The target is inorganic pyrophosphatase.

Target sequence: MNPWHDVSFGDESPSIVQCIIEIPSGSKAKYELDKESGLLRLDRVLFSSVHYPANYGFIPRTYCDDKDPLDVLVISQVEVVPFCIVNAKVIGVMRMLDGGEKDDKIIAVAADDISVKHYNDISDLPPHTILEVQRFFEDYKKLENKKVVVEDFLGREEALRIVNESIELYNVTFKK

Starting minibinder sequence: GESSAERRRTILRLFARAAEEEAKDEEYDRRRIERIRQSSSGISDDEKKEMIKDILERMKARKKRYRRRRAILLRALANQ

In silico complex, binder last:
Amino acid sequence: MNPWHDVSFGDESPSIVQCIIEIPSGSKAKYELDKESGLLRLDRVLFSSVHYPANYGFIPRTYCDDKDPLDVLVISQVEVVPFCIVNAKVIGVMRMLDGGEKDDKIIAVAADDISVKHYNDISDLPPHTILEVQRFFEDYKKLENKKVVVEDFLGREEALRIVNESIELYNVTFKK
Amino acid sequence: GESSAERRRTILRLFARAAEEEAKDEEYDRRRIERIRQSSSGISDDEKKEMIKDILERMKARKKRYRRRRAILLRALANQ
Repeated sequence: MNPWHDVSFGDESPSIVQCIIEIPSGSKAKYELDKESGLLRLDRVLFSSVHYPANYGFIPRTYCDDKDPLDVLVISQVEVVPFCIVNAKVIGVMRMLDGGEKDDKIIAVAADDISVKHYNDISDLPPHTILEVQRFFEDYKKLENKKVVVEDFLGREEALRIVNESIELYNVTFKK
Repeated sequence: GESSAERRRTILRLFARAAEEEAKDEEYDRRRIERIRQSSSGISDDEKKEMIKDILERMKARKKRYRRRRAILLRALANQ
């Protein structure tokens, strides 16, 4: 079993996608899918006094330029256990550079969480929520002497396009 | 599975989209460098040099990523 390849992104993509959570909201532990074993690996404990601002994971059966699945932040009132599948409504994308390389992250809300499922675009989120996400990603590697720059946040339309492209890139890379 | 013709069309669309994204990102960075050079906001010439140096290093790294994207797509096309 490898969650990246063996779990569906769902029948309502790109609007609603199944996401596999790696890191619970509030965690200082950076967990990542180990692509070879299919297990979750503790990559590291974050160096800074910072905590993930939302549940963080990836969309299965997607592929990006860094040869990883497309990352996603899933906003919810609950912390989601690692390797849990969450239905998430795509509402935006954070464009960022990590060490100068493009590292986009989908912004989504848990579709089954009444407290957030009414948001349809990143502009609907409380502005402070966006600031916390930005501050986390620009700060979380600072004590590792690595520079992260959040370039901008884009809305639902661009996010849906990015999800579709990552699905297409996966299909042409791994199918036949 | 996807037909060979459908797969080829998908790969070609991904090529076109990647080229469009690269051009957009390069134009964004070029304009950002120009704004820094023209700024009169009290930023020293040495600070401007460091800011521009950072952007240029990112542009270099991003070119490497776009080449990686193209290599992935060329390999997928060759595996038709």

All structures and outcomes described here are computed predictions, and none comes from a measurement.

## Step 1: positions 32 and 65

The binder receives two replacements, R to K at position 32 and R to S at position 65. R32, in helix 1, has no lasting contact with the target, while R65, in helix 2, forms a salt bridge with target D65 and lies against target K102.

The modelled interface improves greatly, and this design becomes the incumbent. S65 hydrogen-bonds to target D65 and still touches target K102. Serine may help by keeping a polar link without placing a positive charge beside that lysine. K32 makes no steady contact, but its contribution cannot be separated.

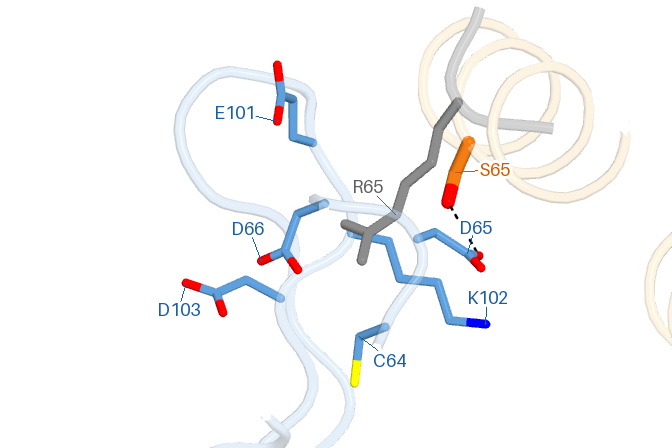
R to S at position 65 near target D65, E101 and K102, with the old side chain gray, the new one orange and target residues blue. The close-ups each come from a single predicted structure, whose polar contacts are dashed; the text goes by what most predictions agree on, which may be fewer bonds.

## Step 2: position 17

The replacement is R to W at position 17 in helix 1, where the arginine only grazes target E165.

The modelled interface deteriorates, so R17 stays. W17 rests against target E165, while binder K64 loses its salt bridge to target E101 and binder I72 leaves target L169. A bulky aromatic ring probably suits this charged patch poorly.

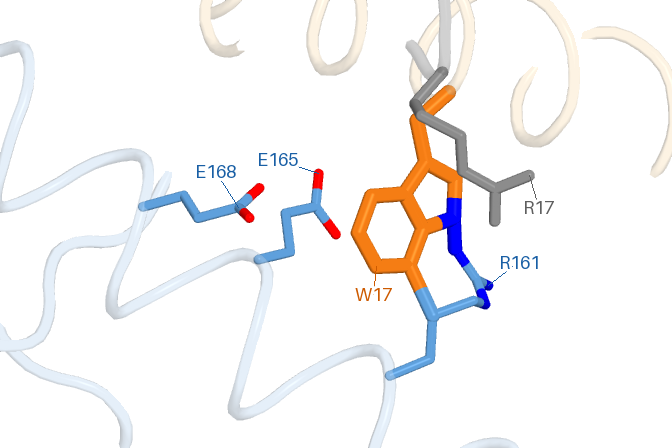
R to W at position 17, with target R161, E165 and E168.

## Step 3: position 61

This step tests A to L at position 61 in helix 2. The alanine sits against target L97.

With leucine, the modelled interface deteriorates, and the incumbent stands. L61 touches target G100 instead, and the bridge from binder K64 to target E101 disappears. The larger side chain may not fit where the methyl group does, nudging the helix away from the target loop.

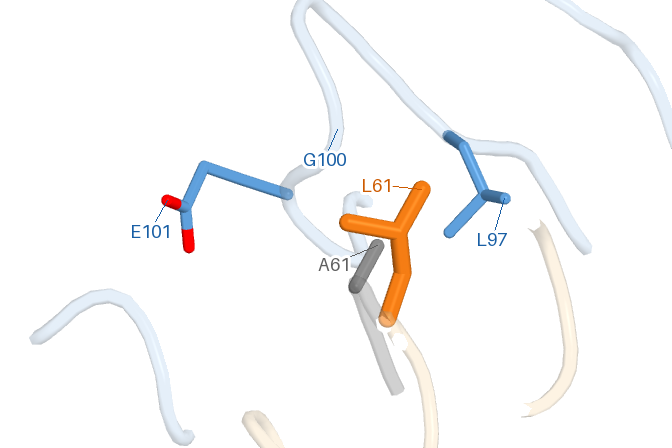
A to L at position 61, with target L97, G100 and E101.

## Step 4: positions 11 and 72

I to Y at position 11 accompanies I to A at position 72. I11, in helix 1, contacts target V172, and I72, in helix 2, contacts target Y63 and L169.

The modelled interface deteriorates sharply, and neither replacement is kept. The binder can no longer be placed reliably, so its new contacts are unknown. Crowding by tyrosine, a gap left by alanine, or both could disrupt this hydrophobic patch.

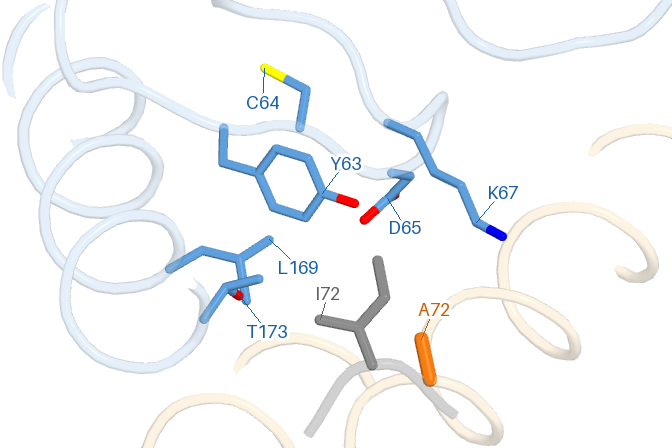
I to A at position 72, with target Y63, L169 and T173.

## Step 5: positions 21 and 73

The replacements are E to D at position 21 and L to F at position 73. In helix 1, E21 pairs with target R161 near the like charge of target E165. In helix 2, L73 touches target L169.

A large deterioration of the modelled interface follows, and both are discarded. The prediction gives no dependable placement. Aspartate may be too short for the salt bridge, or phenylalanine too bulky beside target L169.

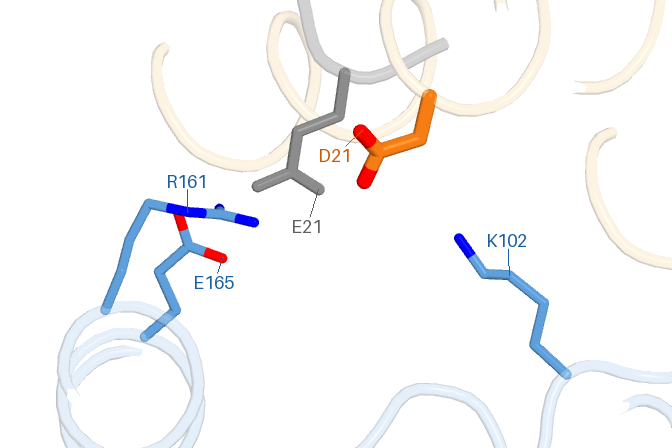
E to D at position 21, with target K102, R161 and E165.

## Step 6: positions 25 and 68

D to L at position 25 is combined with R to D at position 68. D25, in helix 1, brushes target R95. R68, in helix 2, lies against target D65 and bridges to target E101.

The modelled interface deteriorates severely, leaving the incumbent in place. The binder's position becomes uncertain. Reversing the charge beside acidic target residues is a plausible cause, although losing the acid near target R95 may also matter.

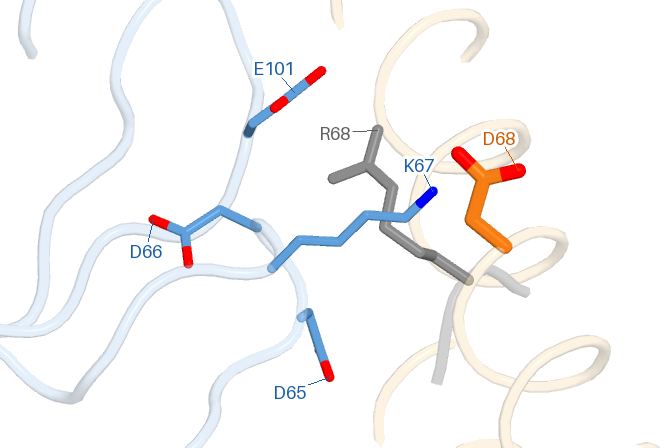
R to D at position 68, with target D65, D66, K67 and E101.

## Step 7: positions 58 and 76

Helix 2 receives R to W at position 58 and A to W at position 76. R58 lies along target L97 and forms a salt bridge with target E151, while A76 touches target V172.

Here the modelled interface deteriorates greatly, and both replacements are dropped. W58 keeps the same neighbours without the salt bridge, and W76 meets target T173. Binder I72 and L73 separate from target L169, and I72 also leaves target Y63. This suggests that bulk at position 76 pries the helix off the hydrophobic patch, though neither tryptophan is tested alone.

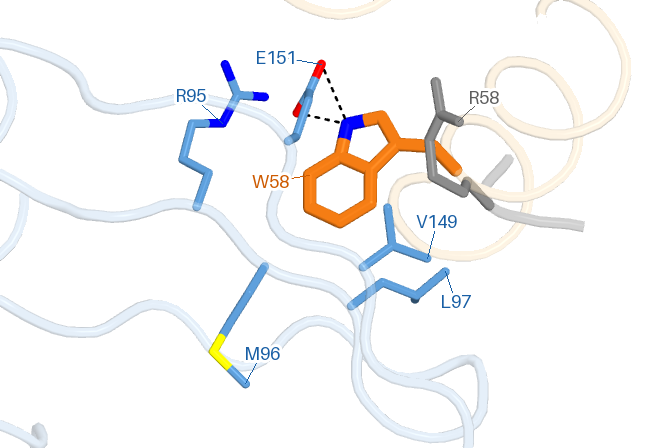
R to W at position 58, with target L97, V149 and E151.

## Step 8: position 21

The replacement is E to R at position 21. The glutamate bridges to target R161 but sits close to target E165.

The modelled interface is essentially unchanged, and E21 is retained. R21 forms salt bridges with target E158 and E165, and binder L14 gains contact with target E165 and L169. Because this target helix carries both charges, a long side chain of either sign apparently finds a partner.

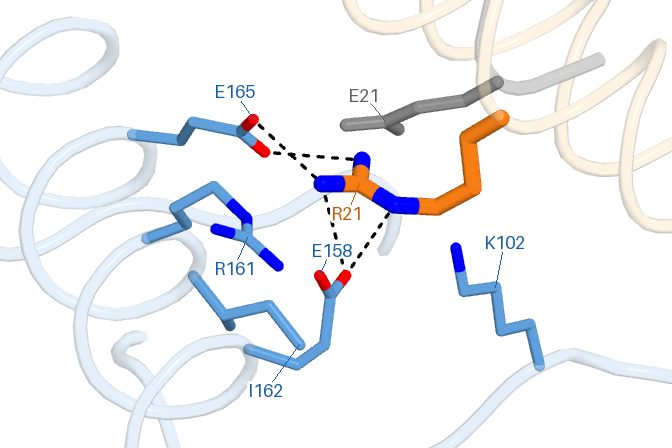
E to R at position 21, with target E158, R161 and E165.

## Step 9: positions 17 and 76

R to S at position 17 is paired with A to N at position 76. R17 has only marginal contact with target E165, and A76 rests on target V172.

The modelled interface improves, and both replacements enter the incumbent. S17 hydrogen-bonds to target R161 and E165. N76 keeps the contact with target V172 and adds a hydrogen bond to target T173. Target L169 now touches binder L14 rather than binder I72 and L73. Compact polar groups seem to suit these sites, but the gain cannot be assigned to either alone.

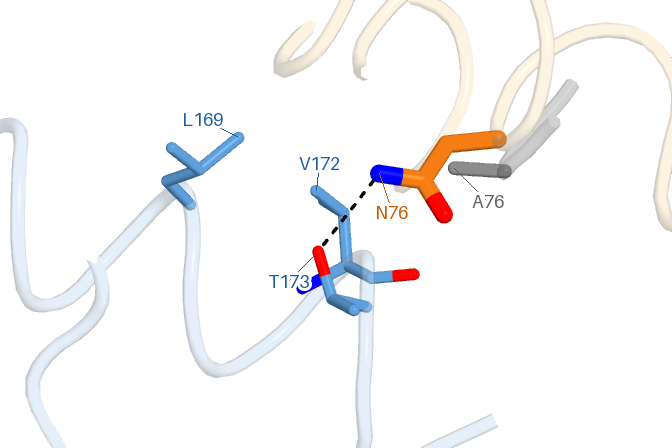
A to N at position 76, with target L169, V172 and T173.

## Step 10: positions 65 and 72

This step makes S to H at position 65 and I to Y at position 72. S65 hydrogen-bonds to target D65 and touches target K102, while I72 lies against target Y63 and D65.

The pair is not carried forward, as the modelled interface deteriorates. H65 preserves the serine's contacts. Y72 shifts to target L169 and hydrogen-bonds to target T173, which binder N76 no longer reaches. Tyrosine may be displacing a useful partner while giving up target Y63, although histidine could share the cost.

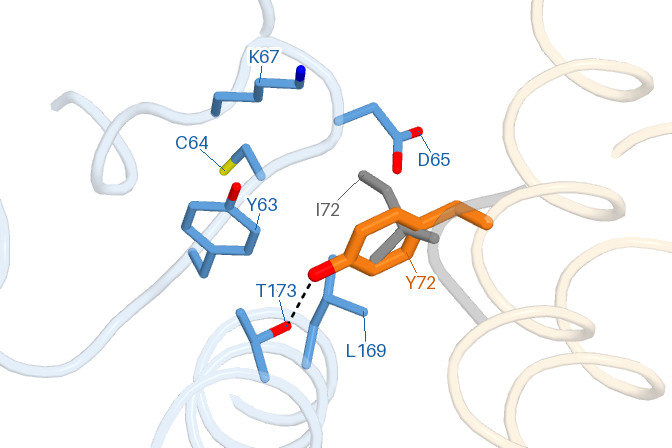
I to Y at position 72, with target Y63, D65, L169 and T173.

## Step 11: position 68

The replacement is R to K at position 68, where the arginine forms a salt bridge with target E101.

The modelled interface holds about steady, and the incumbent keeps R68. K68 makes the same bridge, suggesting that positive charge matters more here than the group carrying it.

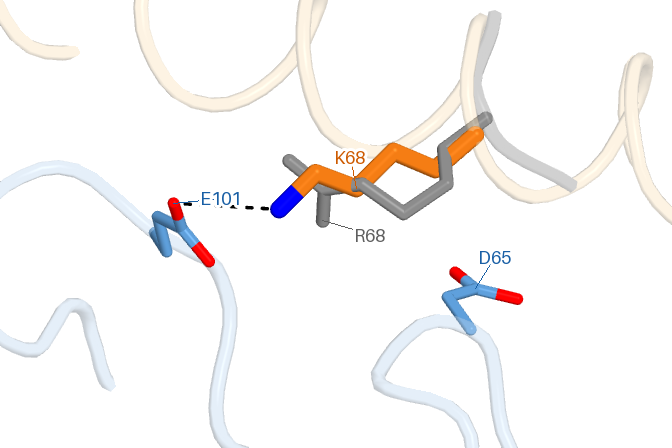
R to K at position 68, with target D65 and E101.

## Step 12: position 29

Helix 1 receives D to Y at position 29. The aspartate has no persistent contact with the target.

The modelled interface improves substantially, and Y29 joins the incumbent. The tyrosine lies against target E151 and hydrogen-bonds to it. Binder R62 gains a salt bridge to target D104, and binder R68 takes over from binder R69 in bridging to target D65. The longer, neutral side chain probably extends the interface to an acid that aspartate would tend to repel.

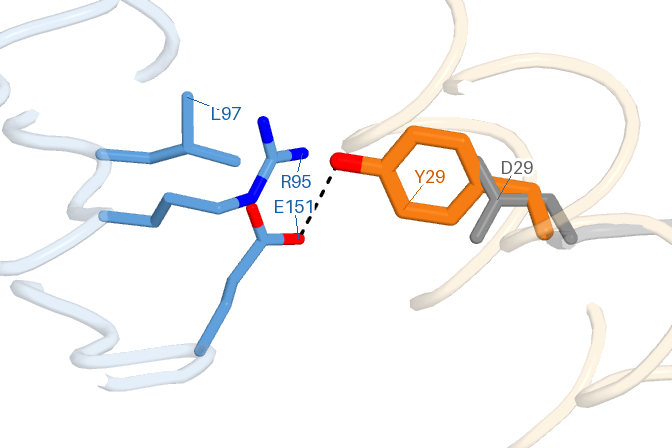
D to Y at position 29, with target R95, L97 and E151.

## Step 13: positions 29 and 65

Y to D at position 29 and S to R at position 65 restore the starting residues. Y29 hydrogen-bonds to target E151, and S65 to target D65.

The modelled interface deteriorates markedly, so Y29 and S65 remain. D29 loses hold of the target, and R65 touches target K102 without bonding to target D65. Losing the tyrosine could explain much of this, given step 12, and arginine beside a lysine may add to it.

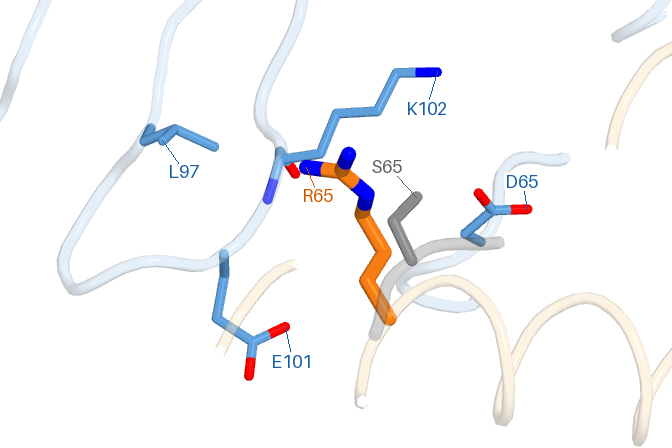
S to R at position 65, with target D65, E101 and K102.

## Step 14: positions 69 and 76

The replacements, both in helix 2, are R to Y at position 69 and N to W at position 76. R69 sits near the like charge of target K102. N76 touches target V172 and hydrogen-bonds to target T173.

The modelled interface deteriorates greatly, and neither is adopted. No trustworthy arrangement of the complex emerges. As in step 7, tryptophan may be too large for position 76, but an effect of Y69 cannot be excluded.

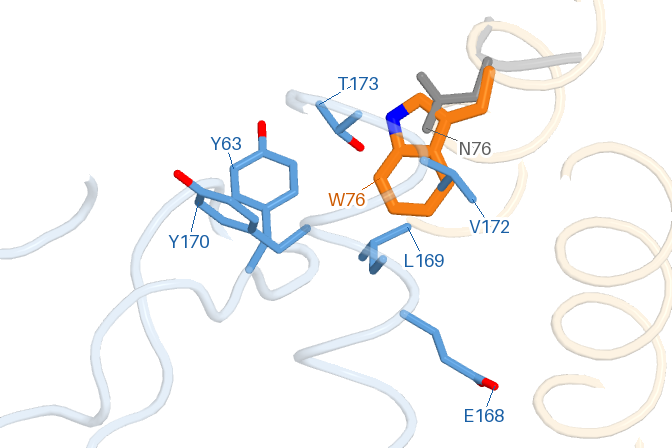
N to W at position 76, with the variant laid onto the incumbent's pose near target L169, V172 and T173.

## Step 15: positions 58 and 76

R to S at position 58 accompanies N to A at position 76. R58 contacts target L97 and bridges to target E151, while N76 engages target V172 and T173.

Little changes in the overall quality of the modelled interface, and the incumbent is retained. S58 scarcely reaches the arginine's partners, and A76 touches only target V172. However, binder Y28 now hydrogen-bonds to the backbone of target E151, binder Y29 bonds to target R95, and binder L73 regains target L169. These gains may offset the losses.

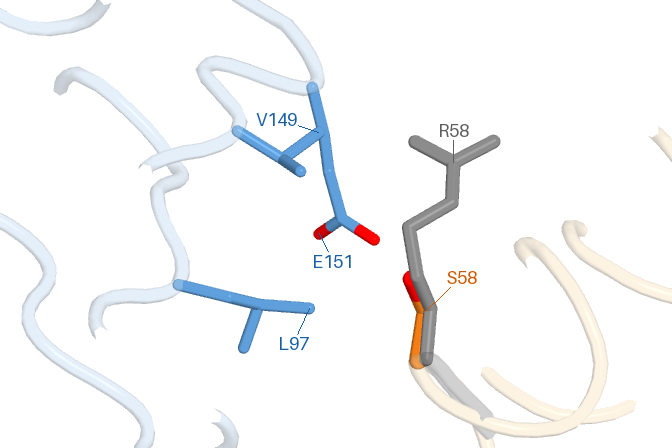
R to S at position 58, with target L97, V149 and E151.

## Final design and target preferences

The best design is the incumbent from step 12, carrying S17, Y29, K32, S65 and N76. Its interface is confidently predicted and greatly improved over the start.

Final sequence: GESSAERRRTILRLFASAAEEEAKDEEYYRRKIERIRQSSSGISDDEKKEMIKDILERMKARKKSYRRRRAILLRNLANQ

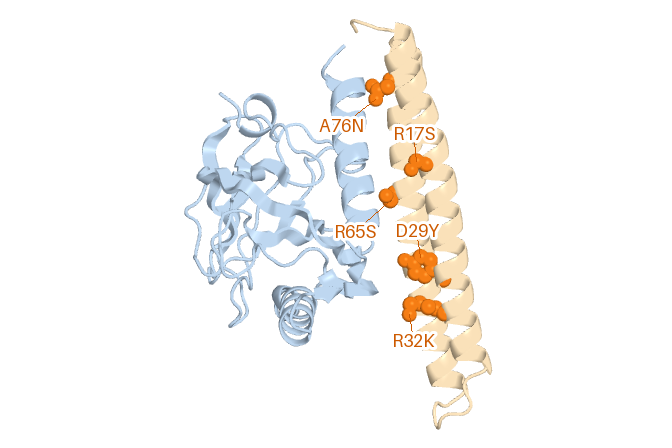
The final complex, with the target pale blue, the binder pale orange and side chains that differ from the start as orange spheres.

The predictions favor a binder that covers the hydrophobic patch of target Y63, L169 and V172 with aliphatic side chains, here I11, L14 and I72, and keeps a small residue at position 61 against target L97 and G100. The clearest individual gain is tyrosine at position 29, reaching target E151. Binder S17, S65 and N76 supply compact hydrogen-bonding groups for target E165, D65 and T173, respectively, though their support comes from paired replacements.

Binder position 68 is modelled about equally well with arginine or lysine facing target E101, and position 21 with glutamate or arginine. Serine at 58 together with alanine at 76 is also tolerated. The predictions disfavor tryptophan at 17 and leucine at 61. Less certainly, because the evidence is paired, they argue against tryptophan at 76, larger residues at 65, an acid at 68, and reshaping the aliphatic side chains at 11, 72 and 73.